An arginine in a loop just ahead of a helix was the most distinctive residue of the site on BOLA2, a land-plant protein targeted here with an antibody Fv. All structures and outcomes were computed rather than measured, so each effect on binding should be read as a prediction.

Target sequence: MVTKEQVEASLTSKLKPIHLEVIDISGGCGSSFEVEVVSEQFEGKRLLERHRMVNAALEEEMKEIHALSIKKAQTPQQWKPPSQDSATLTKDA

Starting Fv: VH: QVQLVQSGAEVKKPGSSVKVSCKASGYTFRLATIHWVRQAPGQGLEWMGEILALNGLTDYNQRFKGRVTITADESTSTAYMELSSLRSEDTAVYYCARANTGTKSIEVIWGQGTLVTVSS VL: DIVMTQTPLSLSVTPGQPASISCRSSQSFPESQTKEGLHWYLQKPGQSPQLLIYELSNRASGVPDRFSGSGSGTDFTLKISRVEAEDVGVYYCMQNSPVGITFGQGTKLEIK

Predicted complex (target, then binder):
Amino acid sequence: MVTKEQVEASLTSKLKPIHLEVIDISGGCGSSFEVEVVSEQFEGKRLLERHRMVNAALEEEMKEIHALSIKKAQTPQQWKPPSQDSATLTKDA
Amino acid sequence: QVQLVQSGAEVKKPGSSVKVSCKASGYTFRLATIHWVRQAPGQGLEWMGEILALNGLTDYNQRFKGRVTITADESTSTAYMELSSLRSEDTAVYYCARANTGTKSIEVIWGQGTLVTVSS
Amino acid sequence: DIVMTQTPLSLSVTPGQPASISCRSSQSFPESQTKEGLHWYLQKPGQSPQLLIYELSNRASGVPDRFSGSGSGTDFTLKISRVEAEDVGVYYCMQNSPVGITFGQGTKLEIK
């Protein structure tokens, strides 16, 4: 069983994100996750490559989980953290 | 041991489509990036596009302008490349190639190639 | 669109002698992208291509240490310190960048 904390730890270790959000969308079963990742490591990378980097960071977890949805894979420049409503118009995913 | 086995040679008429398959033997197909590369007779290698098997996310060489569709079926560990509106200059050997996603080293495995001949 | 230009297009080498293949890009790469995005492939006669050098200078598994890659900016080089009979084939450089993937036109290496 893969926990949210395992996913968070692997993504943090490999991608060094400045923003990370992990949601278990399988009702706590650890079989499906949504992630948002903001990392400087995405600089100069095409979207497909960013998704590949996220998948690679979760290589061990992927042996157990059935689905991963990458909602956001952005550079810090693309992600401008406002006080409250950063997500209303951002759409580079 | 990972191997890529492609479908057999095809002869097609201009204006038709061809769909080449690339079956991977291996338990890490969902993390693979599958590339399609072609080689016209006596010519060099030309990248056509790629797919990230888990997400279905694709990226295409613009030179093909929407004539190429790359798909993957995780349940059968098979990637597909479909080229439409075939022309004689599309006669080539079509390769699939799998790139690993590991962090330690890069490995790339190529299929054996599929000859597609486009003639009247 | 990045064009990769190889020179020479054909090379005939006496066994035991060195060989050098140049690959030049139409655009300059930032150093980090150069390292991550430049690769070399060898296609032996009658075979599919195989990875030879990845990320500018790393030898793929099973590749002898007589092969080395280097370069920066727009100029990249593959060197073979002592050519052997099994080195015959066509060598391709490949770039992988934000604008896509392109191969050089190939350099055919033959034994004299």

Residues were numbered sequentially along each chain, not by an antibody scheme, and binder residues are marked heavy or light. In the starting model, that arginine, target R46, formed salt bridges with heavy E50 and D59 and hydrogen bonds with light N96 and the backbone of light S97. Heavy L52 and L57 together covered target L47, L48, H51 and R52 on the helix. Beyond it, heavy R30 hydrogen-bonded to the backbone of target I65 and H66.

With heavy L54→I/A99→Q, the design ranked far better than the start and became the running best. In CDR-H2, leucine had packed against target M62, whereas isoleucine only grazed target N55 and M62. In CDR-H3, alanine had made no lasting contact, and the longer glutamine just reached target R52. These faint contacts did not explain so large a gain, and neither mutation was tested alone.

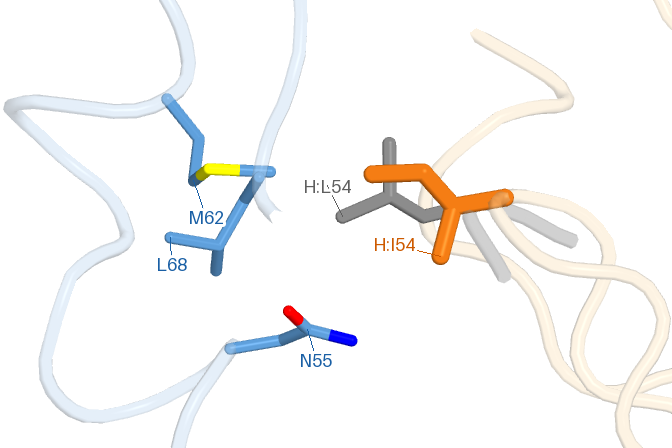
Heavy L54→I is shown near target N55, M62 and L68, with the old side chain gray, the new one orange and target residues blue. The close-ups each come from a single predicted structure, whose polar contacts are dashed; the text goes by what most predictions agree on, which may be fewer bonds.

Light P98→I, in CDR-L3, left the ranking about level and was not kept. Isoleucine lay against target G44 as proline had, and added a hydrogen bond between their backbones. Light Q33 also gained a hydrogen bond to the backbone of target E43, but these additions brought no clear predicted benefit.

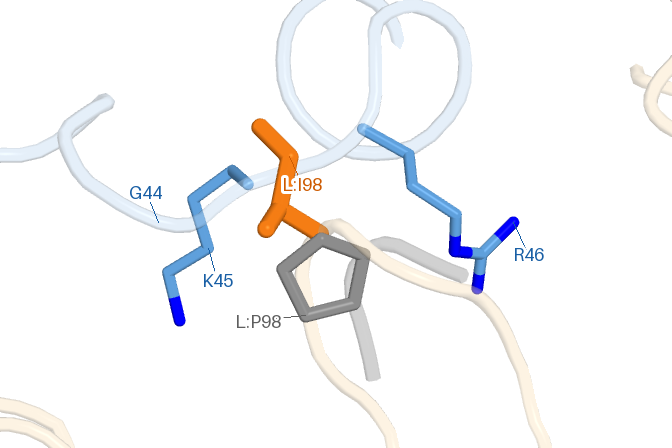
Light P98→I is shown beside target G44, K45 and R46.

The CDR-H2 pair heavy N55→D/L57→G ranked far worse. In the running best, heavy N55 had hydrogen-bonded to target H51, and heavy L57 had rested on target L47, L48 and H51. The variant could not be placed reliably on the target. Stripping the leucine from a hydrophobic patch was a plausible cause, though the new negative charge may also have contributed.

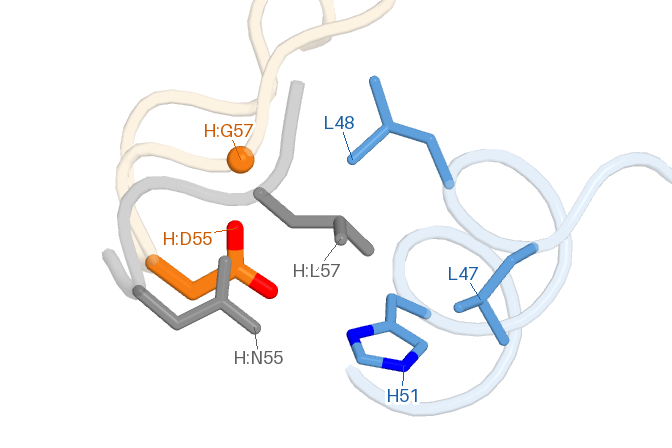
Heavy N55→D/L57→G is shown with target L47, L48 and H51.

Heavy R30→I, in CDR-H1, made the modelled interaction much weaker. The arginine's hydrogen bonds to the backbone of target I65 and H66 disappeared, and isoleucine found no consistent partner. That loop probably needed a long hydrogen-bond donor to reach its carbonyl groups, a role a branched hydrocarbon cannot fill.

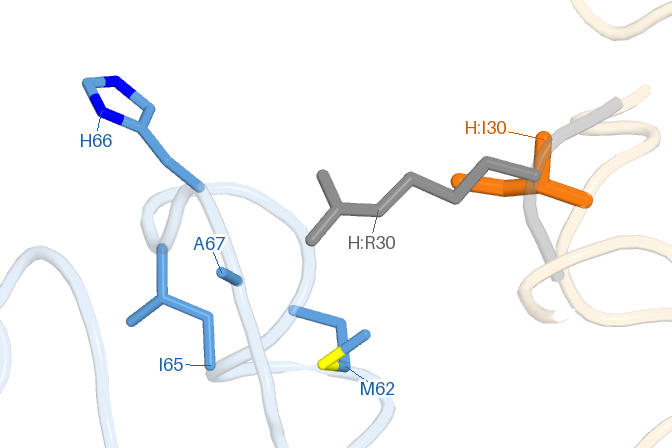
Heavy R30→I is shown near target M62, I65, H66 and A67.

The design carrying heavy Q99→E ranked far worse. Where glutamine had only brushed target R52, glutamate packed against it and formed a salt bridge, while heavy I54 settled against target M62. The added contacts did not account for the decline. One possibility was that a carboxylate enclosed in the interface cost more in lost hydration than the ion pair returned.

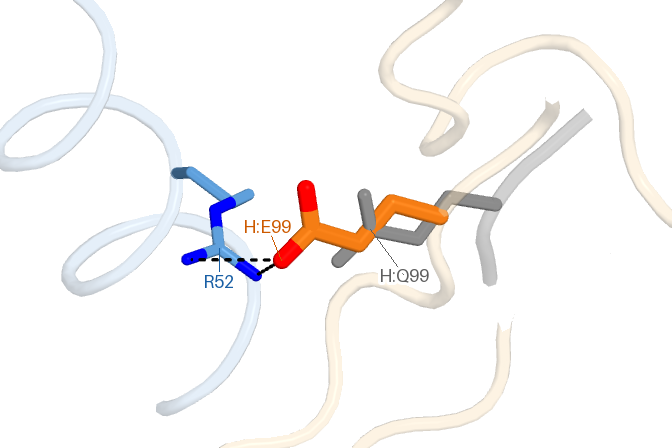
Heavy Q99→E is shown with target R52.

Heavy T33→S, in CDR-H1, weakened the modelled interaction. Serine preserved the hydrogen bond that threonine had made to target R52, but the backbone of light S97 lost its bond to target R46. The threonine methyl group may therefore have helped to seat the interface in a way the hydroxyl alone could not.

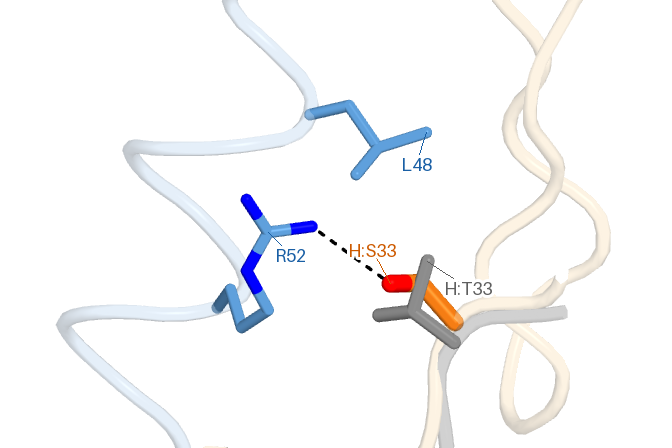
Heavy T33→S is shown beside target L48 and R52.

Light S97→G ranked better and was carried into the running best. This CDR-L3 position hydrogen-bonded to target R46 through its backbone both before and after, so the contacts offered no explanation. Glycine may have let the loop hold that arrangement with less strain.

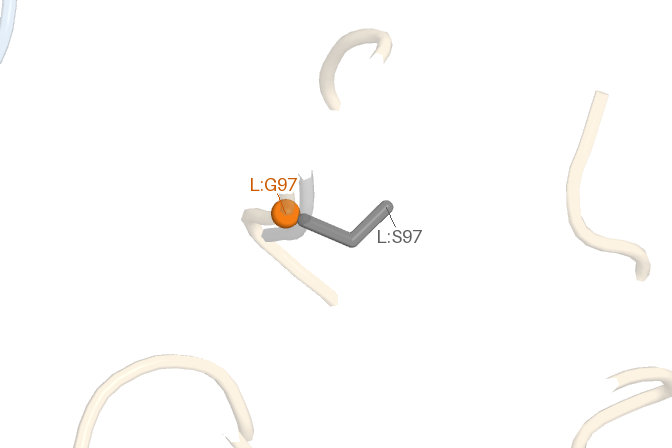
Light S97→G is shown, with no target residue near enough to be drawn.

A far worse ranking followed heavy D59→P in CDR-H2. Aspartate had formed a salt bridge with target R46, and the proline variant yielded no dependable bound structure. Proline both removes the charge and restricts the backbone, so the lost ion pair, local distortion or both could have been responsible.

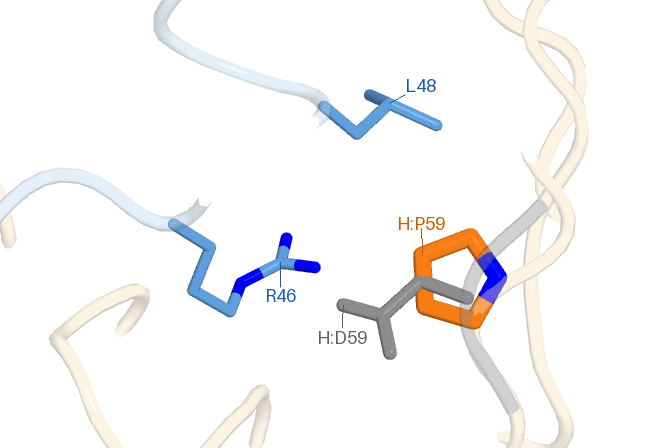
Heavy D59→P is shown with target R46 and L48.

Heavy Q99→Y ranked worse than the running best. Tyrosine packed against target R52, and heavy T101 gained a hydrogen bond to the same arginine. However, packing was lost between heavy R30 and target H66, heavy T33 and target R52, and heavy T103 and target A56. The bulky ring appeared to gain its contact at the expense of the surrounding fit. As with glutamate, closer engagement of target R52 did not mean a better design.

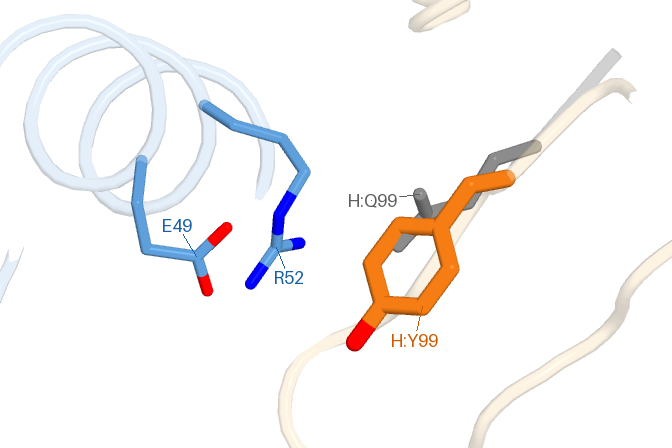
Heavy Q99→Y is shown near target E49 and R52.

With heavy E50→A, in CDR-H2, the modelled interaction became stronger, and this design took over as the running best. Glutamate had formed salt bridges with target R46 and R52 and packed against target L48, whereas alanine merely skimmed that leucine. Heavy D59 now packed against target L48 and heavy Q99 against target R52, and the backbone of light P98 hydrogen-bonded to target R46. In exchange, light N96 lost its bond to target R46, and heavy R30 and T103 no longer packed against target H66 and A56, respectively. The acid may have been costly to bury beside a leucine, and its removal seemed to give neighbouring residues room to settle.

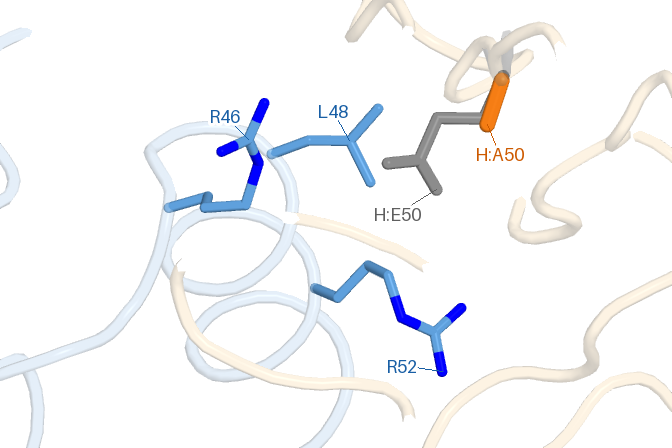
Heavy E50→A is shown with target R46, L48 and R52.

Heavy L52→I, also in CDR-H2, ranked worse. Isoleucine retained leucine's packing against target L48 and H51 and extended it to target R52, so no missing contact explained the result. Branching closer to the backbone may have suited this face of the helix less well.

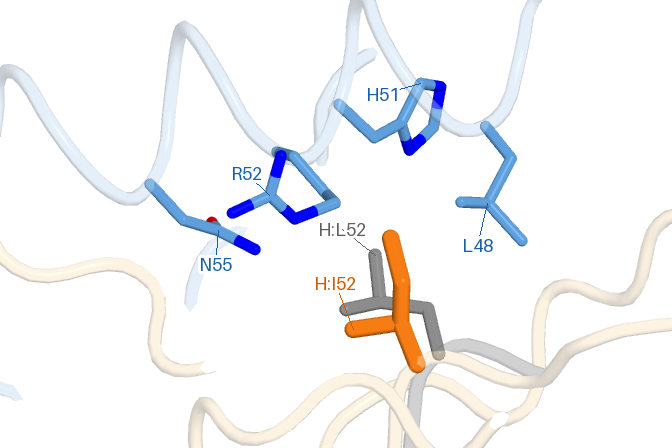
Heavy L52→I is shown beside target L48, H51, R52 and N55.

Light P98→I, applied to the updated running best, weakened the modelled interaction. The proline backbone had by then been hydrogen-bonded to target R46, whereas isoleucine made only glancing contact with target G44. The salt bridge between light E36 and target K45 was also lost. The same mutation had been neutral earlier, suggesting that its cost depended on the loop arrangement left by the intervening mutations.

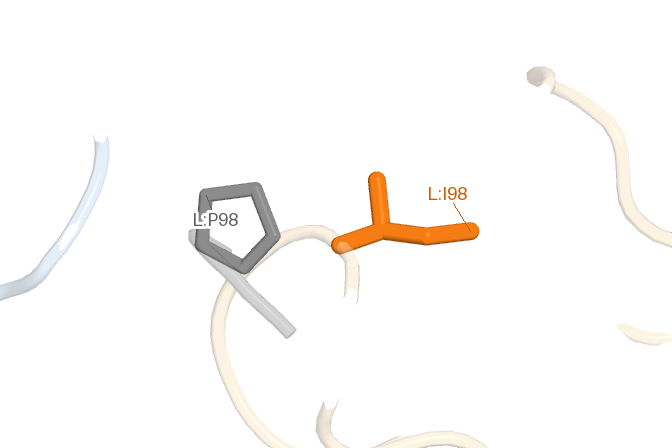
Light P98→I is shown with the old binder laid onto the new pose and no target residue within drawing range.

Heavy I54→Y/light G100→N ranked far worse. Tyrosine replaced isoleucine's marginal contacts with packing and a hydrogen bond to target N55. In CDR-L3, asparagine scarcely reached target R46, much like the glycine before it, and the backbone of light V99 gained a hydrogen bond to that arginine. These contacts left the drop unexplained. Crowding by the ring and strain from losing glycine were both possible, but could not be separated.

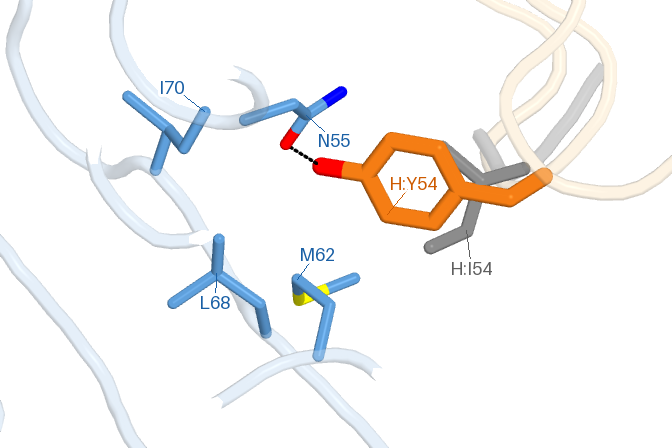
Heavy I54→Y is shown near target N55, M62, L68 and I70.

The design with heavy R30→G/I51→Q fell far below the running best. Heavy R30 had hydrogen-bonded to the backbone of target M62, I65 and H66, while heavy I51, in CDR-H2, had hardly touched target L48. No trustworthy placement emerged for the variant. Loss of the arginine was consistent with the result for heavy R30→I, although a polar residue at heavy position 51 might also have disturbed the antibody's own packing.

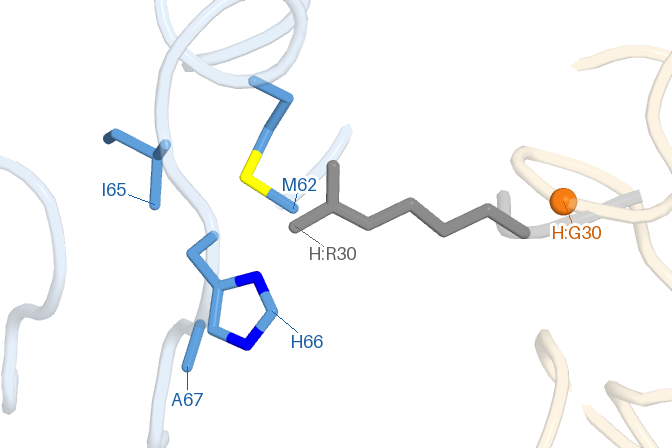
Heavy R30→G is shown with target M62, I65, H66 and A67, the variant laid onto the earlier design's pose.

Heavy L31→H, in CDR-H1, gave a weaker modelled interaction. Leucine had lain against target N55 and M62, but histidine kept only slight contact with the methionine. Heavy R30 lost its hydrogen bond to the backbone of target M62, and target R52 lost both its hydrogen bond with heavy T33 and its packing with heavy Q99. The flat, more polar ring probably fitted the methionine less well and shifted its neighbours.

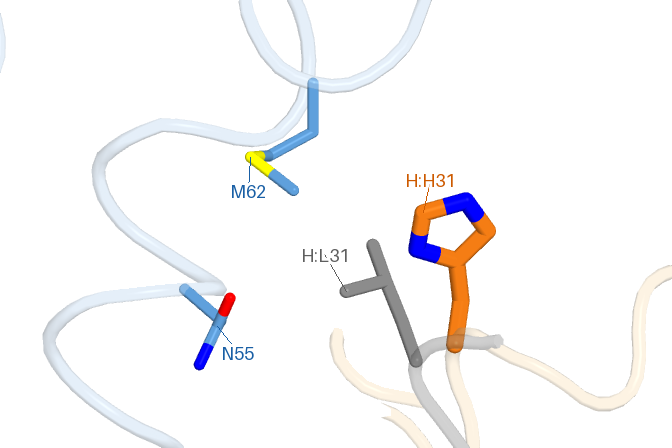
Heavy L31→H is shown beside target N55 and M62.

The best design overall combined heavy E50→A/L54→I/A99→Q with light S97→G. It ranked far better than the start, and its interface was predicted with confidence.

Final Fv: VH: QVQLVQSGAEVKKPGSSVKVSCKASGYTFRLATIHWVRQAPGQGLEWMGAILAINGLTDYNQRFKGRVTITADESTSTAYMELSSLRSEDTAVYYCARQNTGTKSIEVIWGQGTLVTVSS VL: DIVMTQTPLSLSVTPGQPASISCRSSQSFPESQTKEGLHWYLQKPGQSPQLLIYELSNRASGVPDRFSGSGSGTDFTLKISRVEAEDVGVYYCMQNGPVGITFGQGTKLEIK

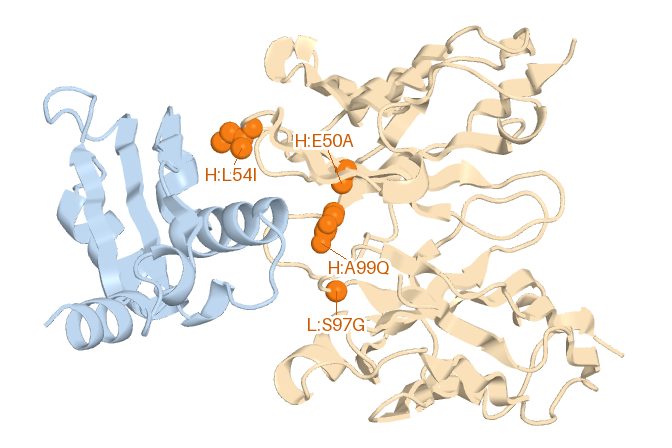
The whole final complex is shown with the target pale blue, the binder pale orange and side chains that differ from the start as orange spheres.

Taken together, the predictions favored aliphatic packing along the target helix, flanked by polar anchors. Leucines at heavy positions 52 and 57 covered the patch formed by target L47, L48 and H51, and heavy L31 met target M62. On one flank, heavy R30 supplied a long hydrogen-bond donor to the backbone of target M62, I65 and H66. On the other, target R46 took the acid of heavy D59 and the backbone of light P98, while target K45 paired with light E36. Target R52 was best served by neutral polar partners, namely heavy T33 and Q99 and the backbones of heavy N100 and T103. Heavy K104 paired with target E49, though it was never varied.

The predictions also favored small residues at heavy position 50 and light position 97. They disfavored acids at heavy positions 50 and 99 despite the salt bridges these made, along with tyrosine at heavy 99, histidine at heavy 31, proline at heavy 59 and removal of heavy R30. Even the conservative heavy T33→S and L52→I ranked worse, suggesting that side-chain shape mattered at this site and that an added contact was no assurance of a stronger predicted interaction.